# Filling a leucine groove between arginines: a helical binder for Mediator subunit 8

The target is Mediator of RNA polymerase II transcription subunit 8 (Med8) from Sordariales, part of the complex that relays regulatory signals to RNA polymerase II. The site is a groove between helices, lined with leucine, isoleucine, valine and phenylalanine and edged by arginines. A binder must bury greasy side chains in the groove while offering the arginines something they like.

The starting binder is a 63-residue minibinder. Its first helix lies along the groove, and its second adds acidic and aromatic residues near the arginine edge.

Target sequence: MASNHPTQAQPAKDSAQQEEEKLEDALYHLNQLHLQLRRLRSALPRMLEPLNTKQPSPEAMYAAFMQSVDSTTKELGSFRDALGSPETKAIWNRVNASQKRDPKGIKQWRAVDDPFWGDPDRKRMKTE

Starting binder sequence: MSLEKIAKEQKSLMMKLIALMKAIAKLQGNEEALEEIEEIEKDENEFYDEAEKKFKVVDKILQ

Here is the predicted structure of the unmutated complex.
Amino acid sequence: MASNHPTQAQPAKDSAQQEEEKLEDALYHLNQLHLQLRRLRSALPRMLEPLNTKQPSPEAMYAAFMQSVDSTTKELGSFRDALGSPETKAIWNRVNASQKRDPKGIKQWRAVDDPFWGDPDRKRMKTE
Amino acid sequence: MSLEKIAKEQKSLMMKLIALMKAIAKLQGNEEALEEIEEIEKDENEFYDEAEKKFKVVDKILQ
Repeated sequence: MASNHPTQAQPAKDSAQQEEEKLEDALYHLNQLHLQLRRLRSALPRMLEPLNTKQPSPEAMYAAFMQSVDSTTKELGSFRDALGSPETKAIWNRVNASQKRDPKGIKQWRAVDDPFWGDPDRKRMKTE
Repeated sequence: MSLEKIAKEQKSLMMKLIALMKAIAKLQGNEEALEEIEEIEKDENEFYDEAEKKFKVVDKILQ
């Protein structure tokens, strides 16, 4: 077995490595937000639970229902704030700049001219 | 009060987040992550489409 790693150069000078680390950090941050929002999925059916639960009175049912709606609305507001955080906004800005440069997800102009025309070595194009 | 509106807002935030995650995975060239995120996208769309339909009905019952 042969092991050869070119770590002789100073690691902090490798701008390609720094860019890769920034992308990994960005995806990690977004994944944490996704998990948070995924947990909020269950809040939607839970908002209805007071309507399907026997209550002592119509007033008690209404209060429980309004509380569940208020709670879900507050959780959604907290998530909206997290999406508006400076860290998340920086990610949006980086993506927007890159997509303007390579808008293959838009695909409007090409009709005939595929920018990946005949490239047999591209990693994979499952994204469409 | 509109339950459908709440579901629509949550869906909007989810789809924005997923779009951003897909874009990052594309910049990384991480095909495995992108494929996983696309499966998540399908699941989320199905969930919210059903939730919106259900809540629209519940809204009518509660009015």

The structures and binding effects described here are all estimates from a prediction model, plausible perhaps, but never tested at the bench. Each mutant was built on the template, meaning the best design so far, and replaced it only if predicted to bind better.

## Leucine 27 to histidine, isoleucine 40 to tryptophan

Leu27, near the end of the binder's first helix, touched the target's Leu23 and Ser98. Ile40, on the second helix, rested against the target's His34. This double mutant's affinity for the target was predicted to decrease, so the template stayed as it was. His27 gained a hydrogen bond to Ser98 but lost Leu23, while Trp40 still met His34. The whole pose also shifted. Perhaps a polar ring was a poor trade for a greasy side chain at position 27.

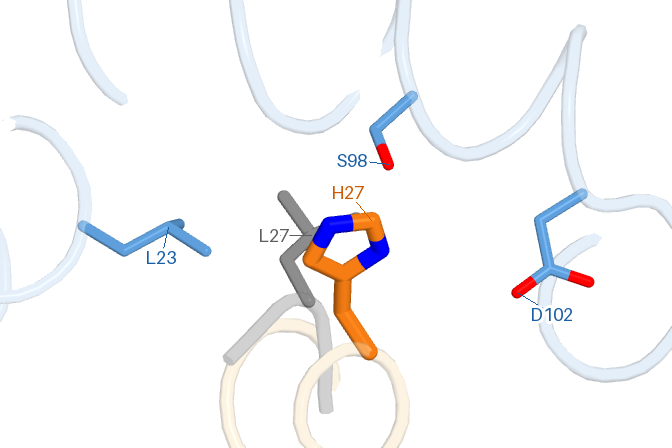
Leucine 27 to histidine, with the old side chain in gray, the new one in orange and the target's Leu23, Ser98 and Asp102 in blue. Here and below, any dashes link polar atoms that lie close in one sampled model; the text goes by what most predictions agree on, which may be fewer bonds.

## Leucine 20 to alanine, isoleucine 24 to phenylalanine

Leu20 reached the target's Leu30, Ile91, Trp92 and Val95. One turn along, Ile24 touched Leu23, Ala26, Leu27, Ile91 and Val95. Relative to the template, this binder's predicted affinity was lower, and the edits were dropped. Phe24 kept all its contacts and added Leu30 and Arg94, but Ala20 held only Leu30 and Trp92. The likely problem is size: alanine is too small to fill leucine's space.

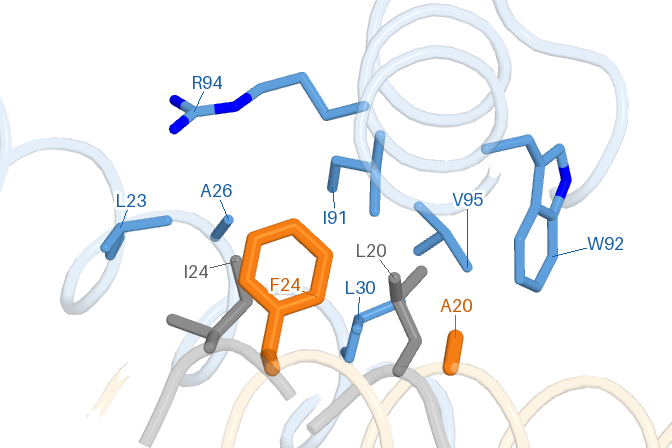
Leucine 20 to alanine and isoleucine 24 to phenylalanine, beside the target's Leu23, Leu30, Ile91, Trp92 and Val95.

## Leucine 13 to alanine, glutamate 31 to lysine, phenylalanine 55 to tyrosine

Leu13 touched the target's Leu76, Phe79, Arg80 and Leu83. Glu31 had no steady partner, and Phe55 on the second helix sat against Leu44, Met47 and Leu48. Engineered into the template together, the three edits were predicted to loosen binding, so none was kept. Ala13 made only glancing contacts, Lys31 found the target's Asp114, and Tyr55 exchanged Met47 for Pro45. One plausible cost is tyrosine's hydroxyl, a polar group in a greasy spot.

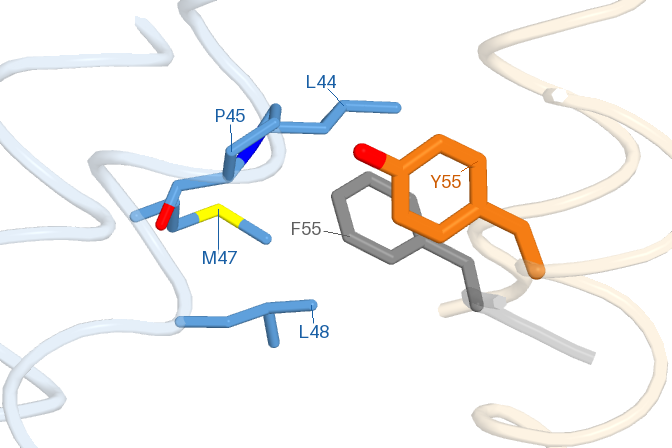
Phenylalanine 55 to tyrosine, beside the target's Leu44, Pro45, Met47 and Leu48.

## Methionine 14 to glutamine, glutamate 38 to histidine, phenylalanine 47 to tyrosine

Met14 touched the target's His34 and Leu37, Glu38 touched nothing steadily, and Phe47 lay against Arg41 and Leu44. Introducing these three edits was predicted to lower the binder's affinity, and the template was unchanged. Tyr47 gained a hydrogen bond to the backbone of Arg41 but lost Leu44, and Gln14 kept only Leu37. The pose moved, and Asp43's salt bridges to Arg38 and Arg41 disappeared. Losing that charge pairing may have outweighed the new hydrogen bond.

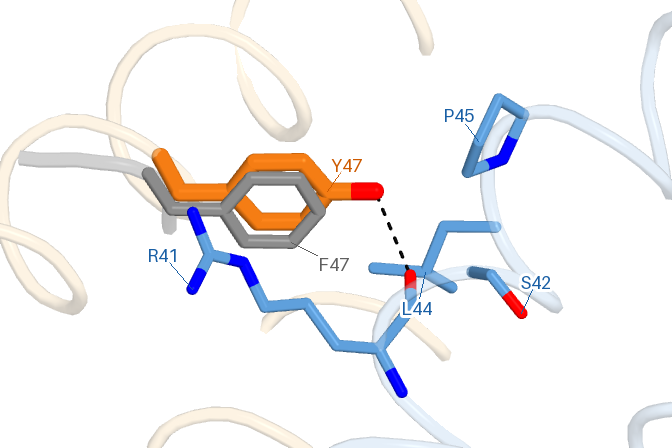
Phenylalanine 47 to tyrosine, beside the target's Arg41, Ser42, Leu44 and Pro45.

## Isoleucine 6 to glutamine, leucine 27 to arginine, aspartate 43 to alanine

Ile6 touched the target's Met47, Leu27 touched Leu23 and Ser98, and Asp43 formed salt bridges with Arg38 and Arg41. The triple mutant's affinity was predicted to decrease greatly, leaving the template in place. The model could not settle on a reliable placement, so there are no new contacts to interpret. All three edits removed greasy surface or a useful charge, which fits the result without saying which mattered most.

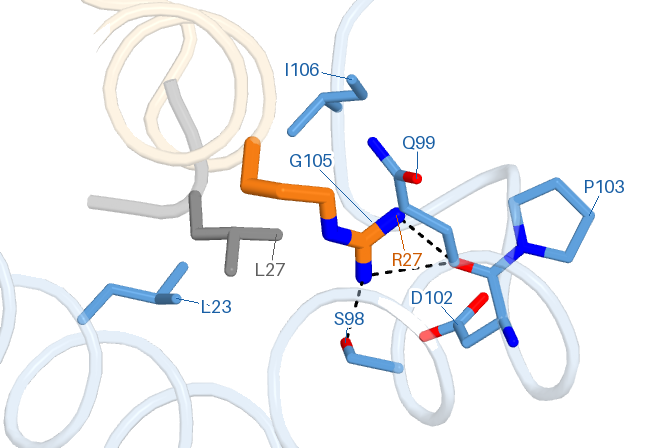
Leucine 27 to arginine, beside the target's Leu23, Ser98, Gln99 and Asp102.

## Leucine 13 to alanine, isoleucine 24 to valine, glutamine 28 to methionine

Leu13 and Ile24 had the contacts described above, while Gln28, at the end of the first helix, touched only the target's Leu23. Relative to the template, the affinity of this binder was predicted to be higher, and all three edits were carried forward. Ala13 kept only Arg80, and Val24 kept Leu23 and Leu27. Met28 touched Leu23, Glu24 and Leu27. A nonpolar side chain probably suits those leucines better than an amide, although the three edits cannot be separated.

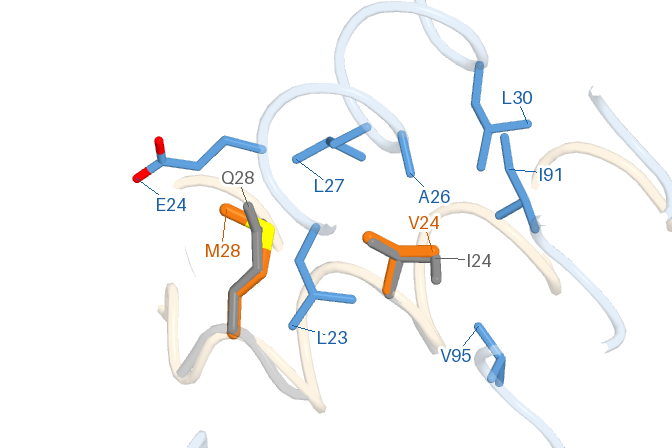
Isoleucine 24 to valine and glutamine 28 to methionine, with the old binder laid onto the new pose, beside the target's Leu23, Glu24, Leu27 and Val95.

## Leucine 20 to phenylalanine, glutamate 31 to glutamine, valine 58 to arginine

In the new template, Leu20 still met Leu30, Ile91, Trp92 and Val95. Glu31 was idle, and Val58 on the second helix touched the target's Leu48. Engineered into the template, this trio was predicted to loosen binding greatly, and it was discarded. Phe20 gave up Ile91 and Val95 for Thr88, Gln31 stayed idle, and Arg58 kept Leu48 while adding a hydrogen bond to Asn52. These contacts do not explain so large a drop, though a rigid ring may fit poorly at position 20.

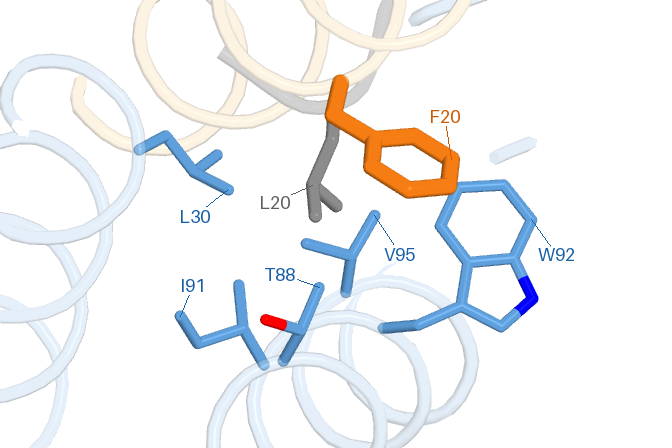
Leucine 20 to phenylalanine, beside the target's Leu30, Thr88, Ile91, Trp92 and Val95.

## Methionine 21 to phenylalanine, asparagine 30 to aspartate

Met21 touched the target's Leu30, Asn31 and His34. Asn30, in the loop between the binder's helices, touched nothing steadily. Introducing both edits was predicted to lower affinity greatly, so the template was retained. No trustworthy pose emerged, and the contacts offer no explanation. The bulk and stiffness of phenylalanine at position 21 is one suspect.

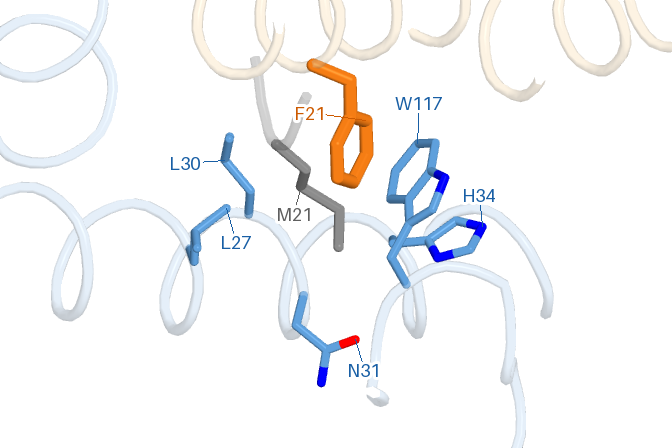
Methionine 21 to phenylalanine, beside the target's Leu27, Leu30, Asn31 and His34.

## Leucine 27 to aspartate, methionine 28 to arginine

Leu27 now touched the target's Leu23, Val95 and Ser98, next to Met28 on Leu23, Glu24 and Leu27. The double mutant's affinity was predicted to decrease greatly, and neither edit was kept. Asp27 retained only Ser98, through a hydrogen bond, and Arg28 just grazed Leu23. Two charged side chains had replaced two greasy ones beside leucine and valine, a likely penalty.

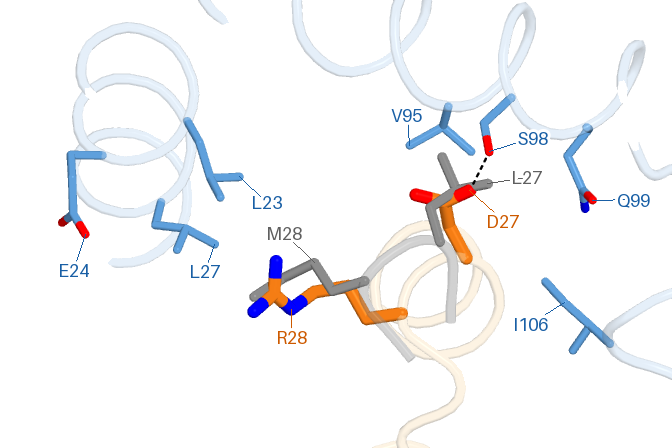
Leucine 27 to aspartate and methionine 28 to arginine, beside the target's Leu23, Glu24, Leu27, Val95 and Ser98.

## Glutamine 10 to isoleucine, methionine 21 to glutamate, isoleucine 40 to valine

Gln10, early in the first helix, touched the target's Leu37 and Leu76. Met21 met Leu30, Asn31 and His34, and Ile40 met His34. Relative to the template, this binder's predicted affinity was neither raised nor lowered, and the template was not replaced. Ile10 reached Leu40, Leu44 and Leu76, Glu21 formed a hydrogen bond to His34, and Val40 only skimmed that histidine. Elsewhere, Asp43 lost Arg38 and Glu44 lost its hydrogen bond to His34. Gains and losses may simply have balanced.

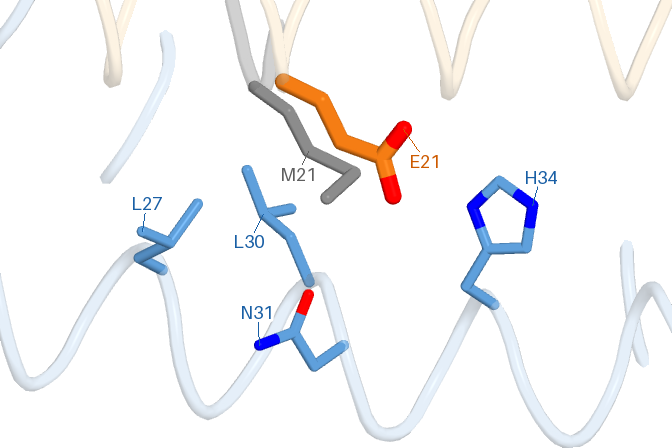
Methionine 21 to glutamate, beside the target's Leu27, Leu30, Asn31 and His34.

## Glutamate 31 to asparagine, tyrosine 48 to lysine

Glu31 had no steady contact, while Tyr48 on the second helix covered the target's Arg41 and Leu44. Engineered into the template, the pair was predicted to loosen binding greatly, and the template held. Asn31 stayed idle, Lys48 found no steady partner, and the pose shifted. Lysine probably suffers here because its positive charge is repelled by nearby Arg41.

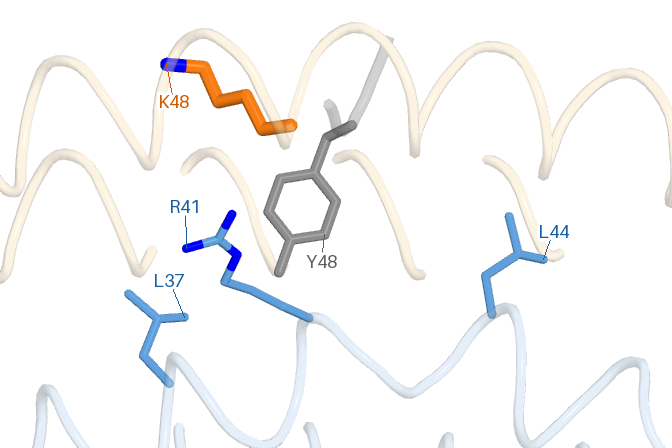
Tyrosine 48 to lysine, beside the target's Leu37, Arg41 and Leu44.

## Isoleucine 40 to leucine, phenylalanine 47 to leucine

Ile40 touched the target's His34, and Phe47 touched Arg41 and Leu44. Introducing two leucines was predicted to lower affinity greatly, so both were left out. Leu40 still met His34, but Leu47 kept only Arg41, and Asp43 lost its salt bridge to Arg38. Leucine may lack the broad aromatic face needed to cover both Arg41 and Leu44.

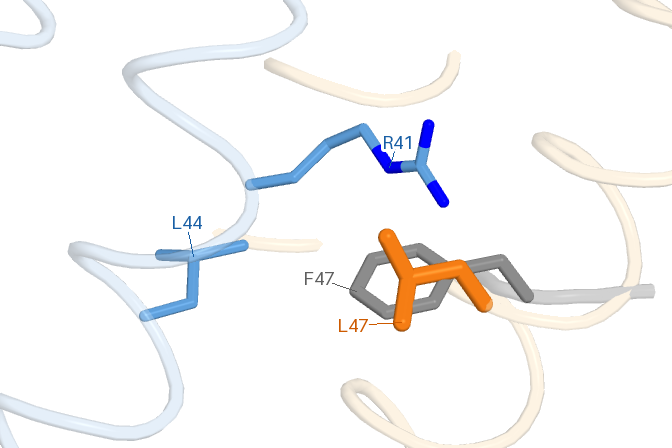
Phenylalanine 47 to leucine, beside the target's Arg41 and Leu44.

## Leucine 3 to isoleucine, leucine 17 to phenylalanine, phenylalanine 55 to serine

Leu3 touched the target's Met47 and Phe65. Leu17, midway along the first helix, met Leu30, Leu33, His34 and Leu83, and Phe55 covered Leu44, Met47 and Leu48. The triple mutant's affinity was predicted to decrease greatly, and the template was kept. Ile3 lost Phe65. Phe17 gave up Leu30 but gained Leu37 and Phe79. Ser55 was left with a faint touch on Leu44, and this small, polar replacement for a large ring is a probable contributor.

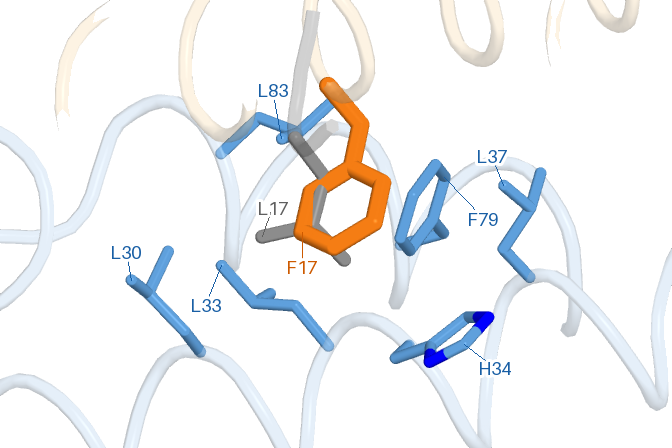
Leucine 17 to phenylalanine, beside the target's Leu30, Leu33, His34, Leu37, Phe79 and Leu83.

## Leucine 20 to methionine, leucine 62 to tyrosine

Leu20 touched Leu30, Ile91, Trp92 and Val95, and Leu62, near the binder's end, touched the target's Phe65. Relative to the template, this binder's affinity was predicted to be about the same, and the edits were not adopted. Met20 touched Leu30, Thr88 and Trp92, the same three residues Phe20 had reached, while Tyr62 moved to Leu51. Methionine is greasy and flexible, which may be why it was better tolerated than phenylalanine.

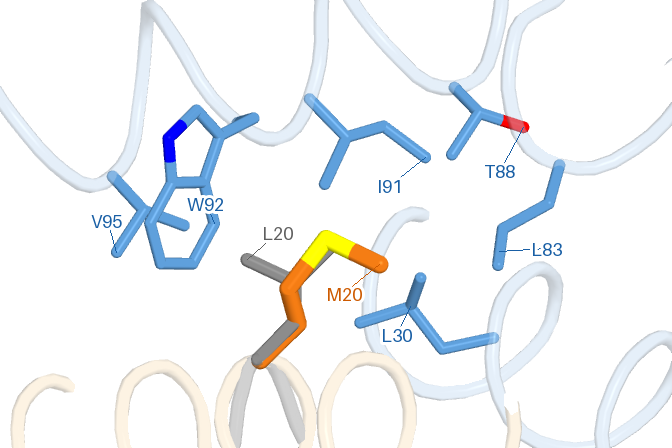
Leucine 20 to methionine, beside the target's Leu30, Thr88, Ile91, Trp92 and Val95.

## Alanine 13 to isoleucine, methionine 28 to arginine, glutamate 44 to lysine

Ala13 touched the target's Arg80, and Met28 touched Leu23, Glu24 and Leu27. Glu44 on the second helix formed salt bridges with Arg38 and Arg41 and a hydrogen bond to His34. Engineered into the template, these edits were predicted to loosen binding greatly, so the template remained. The model gave no dependable arrangement. Lys44 would set a positive charge against two arginines, a probable source of trouble.

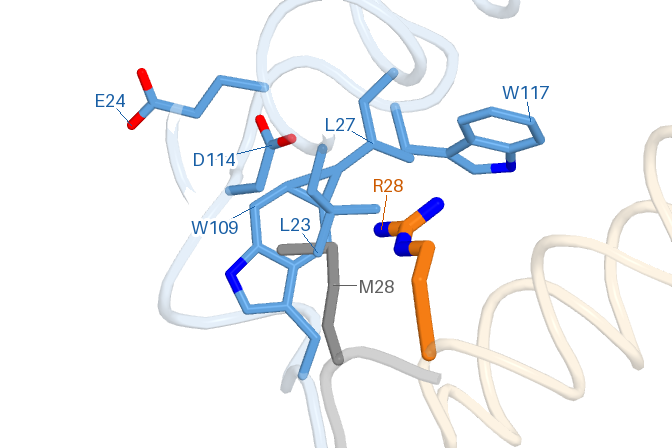
Methionine 28 to arginine, beside the target's Leu23, Glu24, Leu27 and Asp114.

## Glutamine 10 to alanine, asparagine 30 to aspartate

Gln10 touched the target's Leu37 and Leu76, and Asn30 in the loop touched nothing steadily. Introducing both edits was predicted to raise the binder's affinity, and the pair joined the template. Ala10 only brushed Leu40, Leu44 and Leu76, and Asp30 stayed without a partner. Leu17, however, gained Leu37 and Phe79 while losing Leu30. The small alanine may have given the helix room to resettle, but the contacts do not settle the matter.

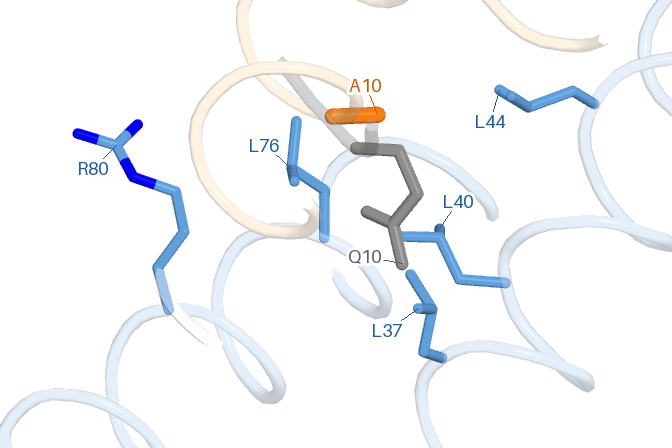
Glutamine 10 to alanine, beside the target's Leu37, Leu40, Leu44, Leu76 and Arg80.

## Methionine 28 to valine, phenylalanine 47 to tryptophan

In the updated template, Met28 touched the target's Leu27, and Phe47 covered Arg41, Leu44 and Pro45. The double mutant's predicted affinity was maintained, which was not enough to displace the template. Val28 moved to Leu23, and Trp47 kept all three of its contacts. Both edits preserved the character of the original side chain, greasy at 28 and broadly aromatic at 47, which probably explains the tolerance.

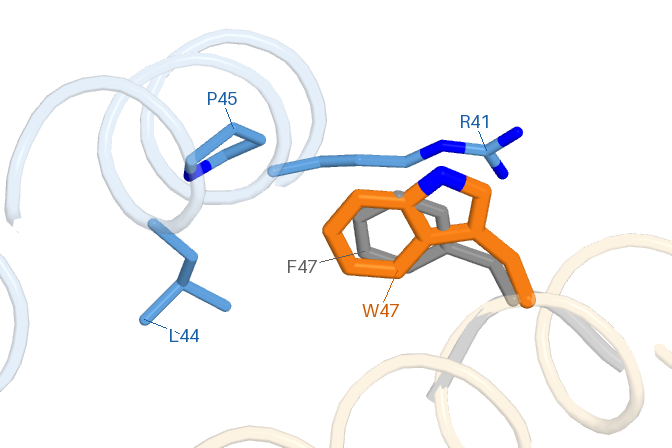
Phenylalanine 47 to tryptophan, with the old binder laid onto the new pose, beside the target's Arg41, Leu44 and Pro45.

## Leucine 27 to phenylalanine, glutamate 44 to glycine, phenylalanine 47 to histidine

Leu27 touched the target's Val95 and Ser98, Glu44 paired with Arg38 and Arg41, and Phe47 covered Arg41, Leu44 and Pro45. Relative to the template, this binder's affinity was predicted to be far lower, and the edits were rejected. Phe27 kept only Ser98, Gly44 merely grazed Arg41, and His47 kept only Arg41. Glycine has no charge to offer the arginines, a likely part of the loss.

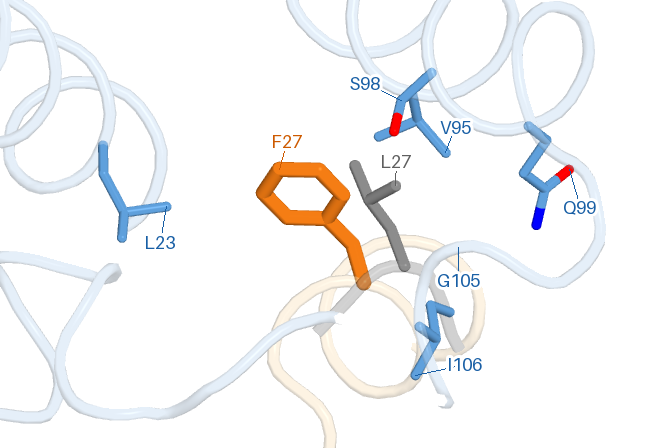
Leucine 27 to phenylalanine, beside the target's Leu23, Val95, Ser98 and Ile106.

## The best design

The best design is therefore the template from the alanine 10 and aspartate 30 mutant. It carries five changes from the start: Ala10, Ala13, Val24, Met28 and Asp30. Its predicted affinity is far higher than the starting binder's.

Best binder sequence: MSLEKIAKEAKSAMMKLIALMKAVAKLMGDEEALEEIEEIEKDENEFYDEAEKKFKVVDKILQ

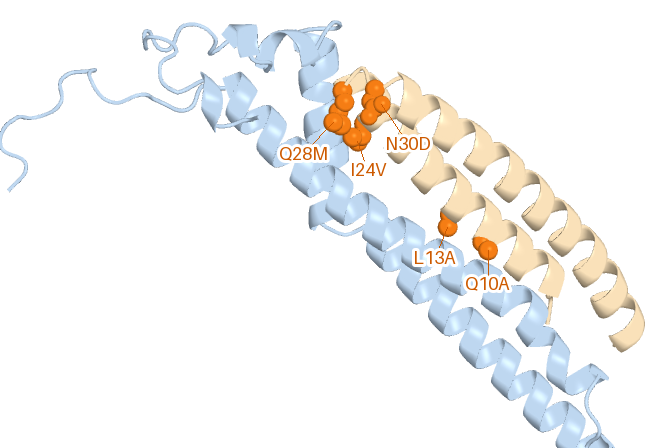
The whole complex, with the target in pale blue, the binder in pale orange and the side chains that differ from the start as orange spheres.

## What this target wants from a binder

The predictions favor a first helix with a greasy face fitted to the groove. Leu17 and Leu20 are its core. Methionine was tolerated at 20, while alanine and phenylalanine appeared only in weaker mutants. Leu27 is best left alone: histidine, arginine, aspartate and phenylalanine all coincided with losses, though always alongside other edits. Position 28 favors methionine or valine over arginine.

Bigger is not always better. Alanine at 10 and 13 and valine at 24 all belong to the best design, though alanine 13 also appeared in a weaker mutant, so its own effect is unclear.

On the second helix, position 47 wants a broad, nonpolar aromatic. Phenylalanine and tryptophan held Leu44, while tyrosine, leucine and histidine lost it and came with poorer predictions. Phe55 seems worth keeping for similar reasons, as does Tyr48. Asp43 and Glu44 should stay acidic to pair with Arg38 and Arg41.

The predictions warn most against charges in the leucine groove, positive side chains near the arginines, and small or polar replacements for the second helix's aromatics. Because every mutant combined edits, these are patterns to test one residue at a time.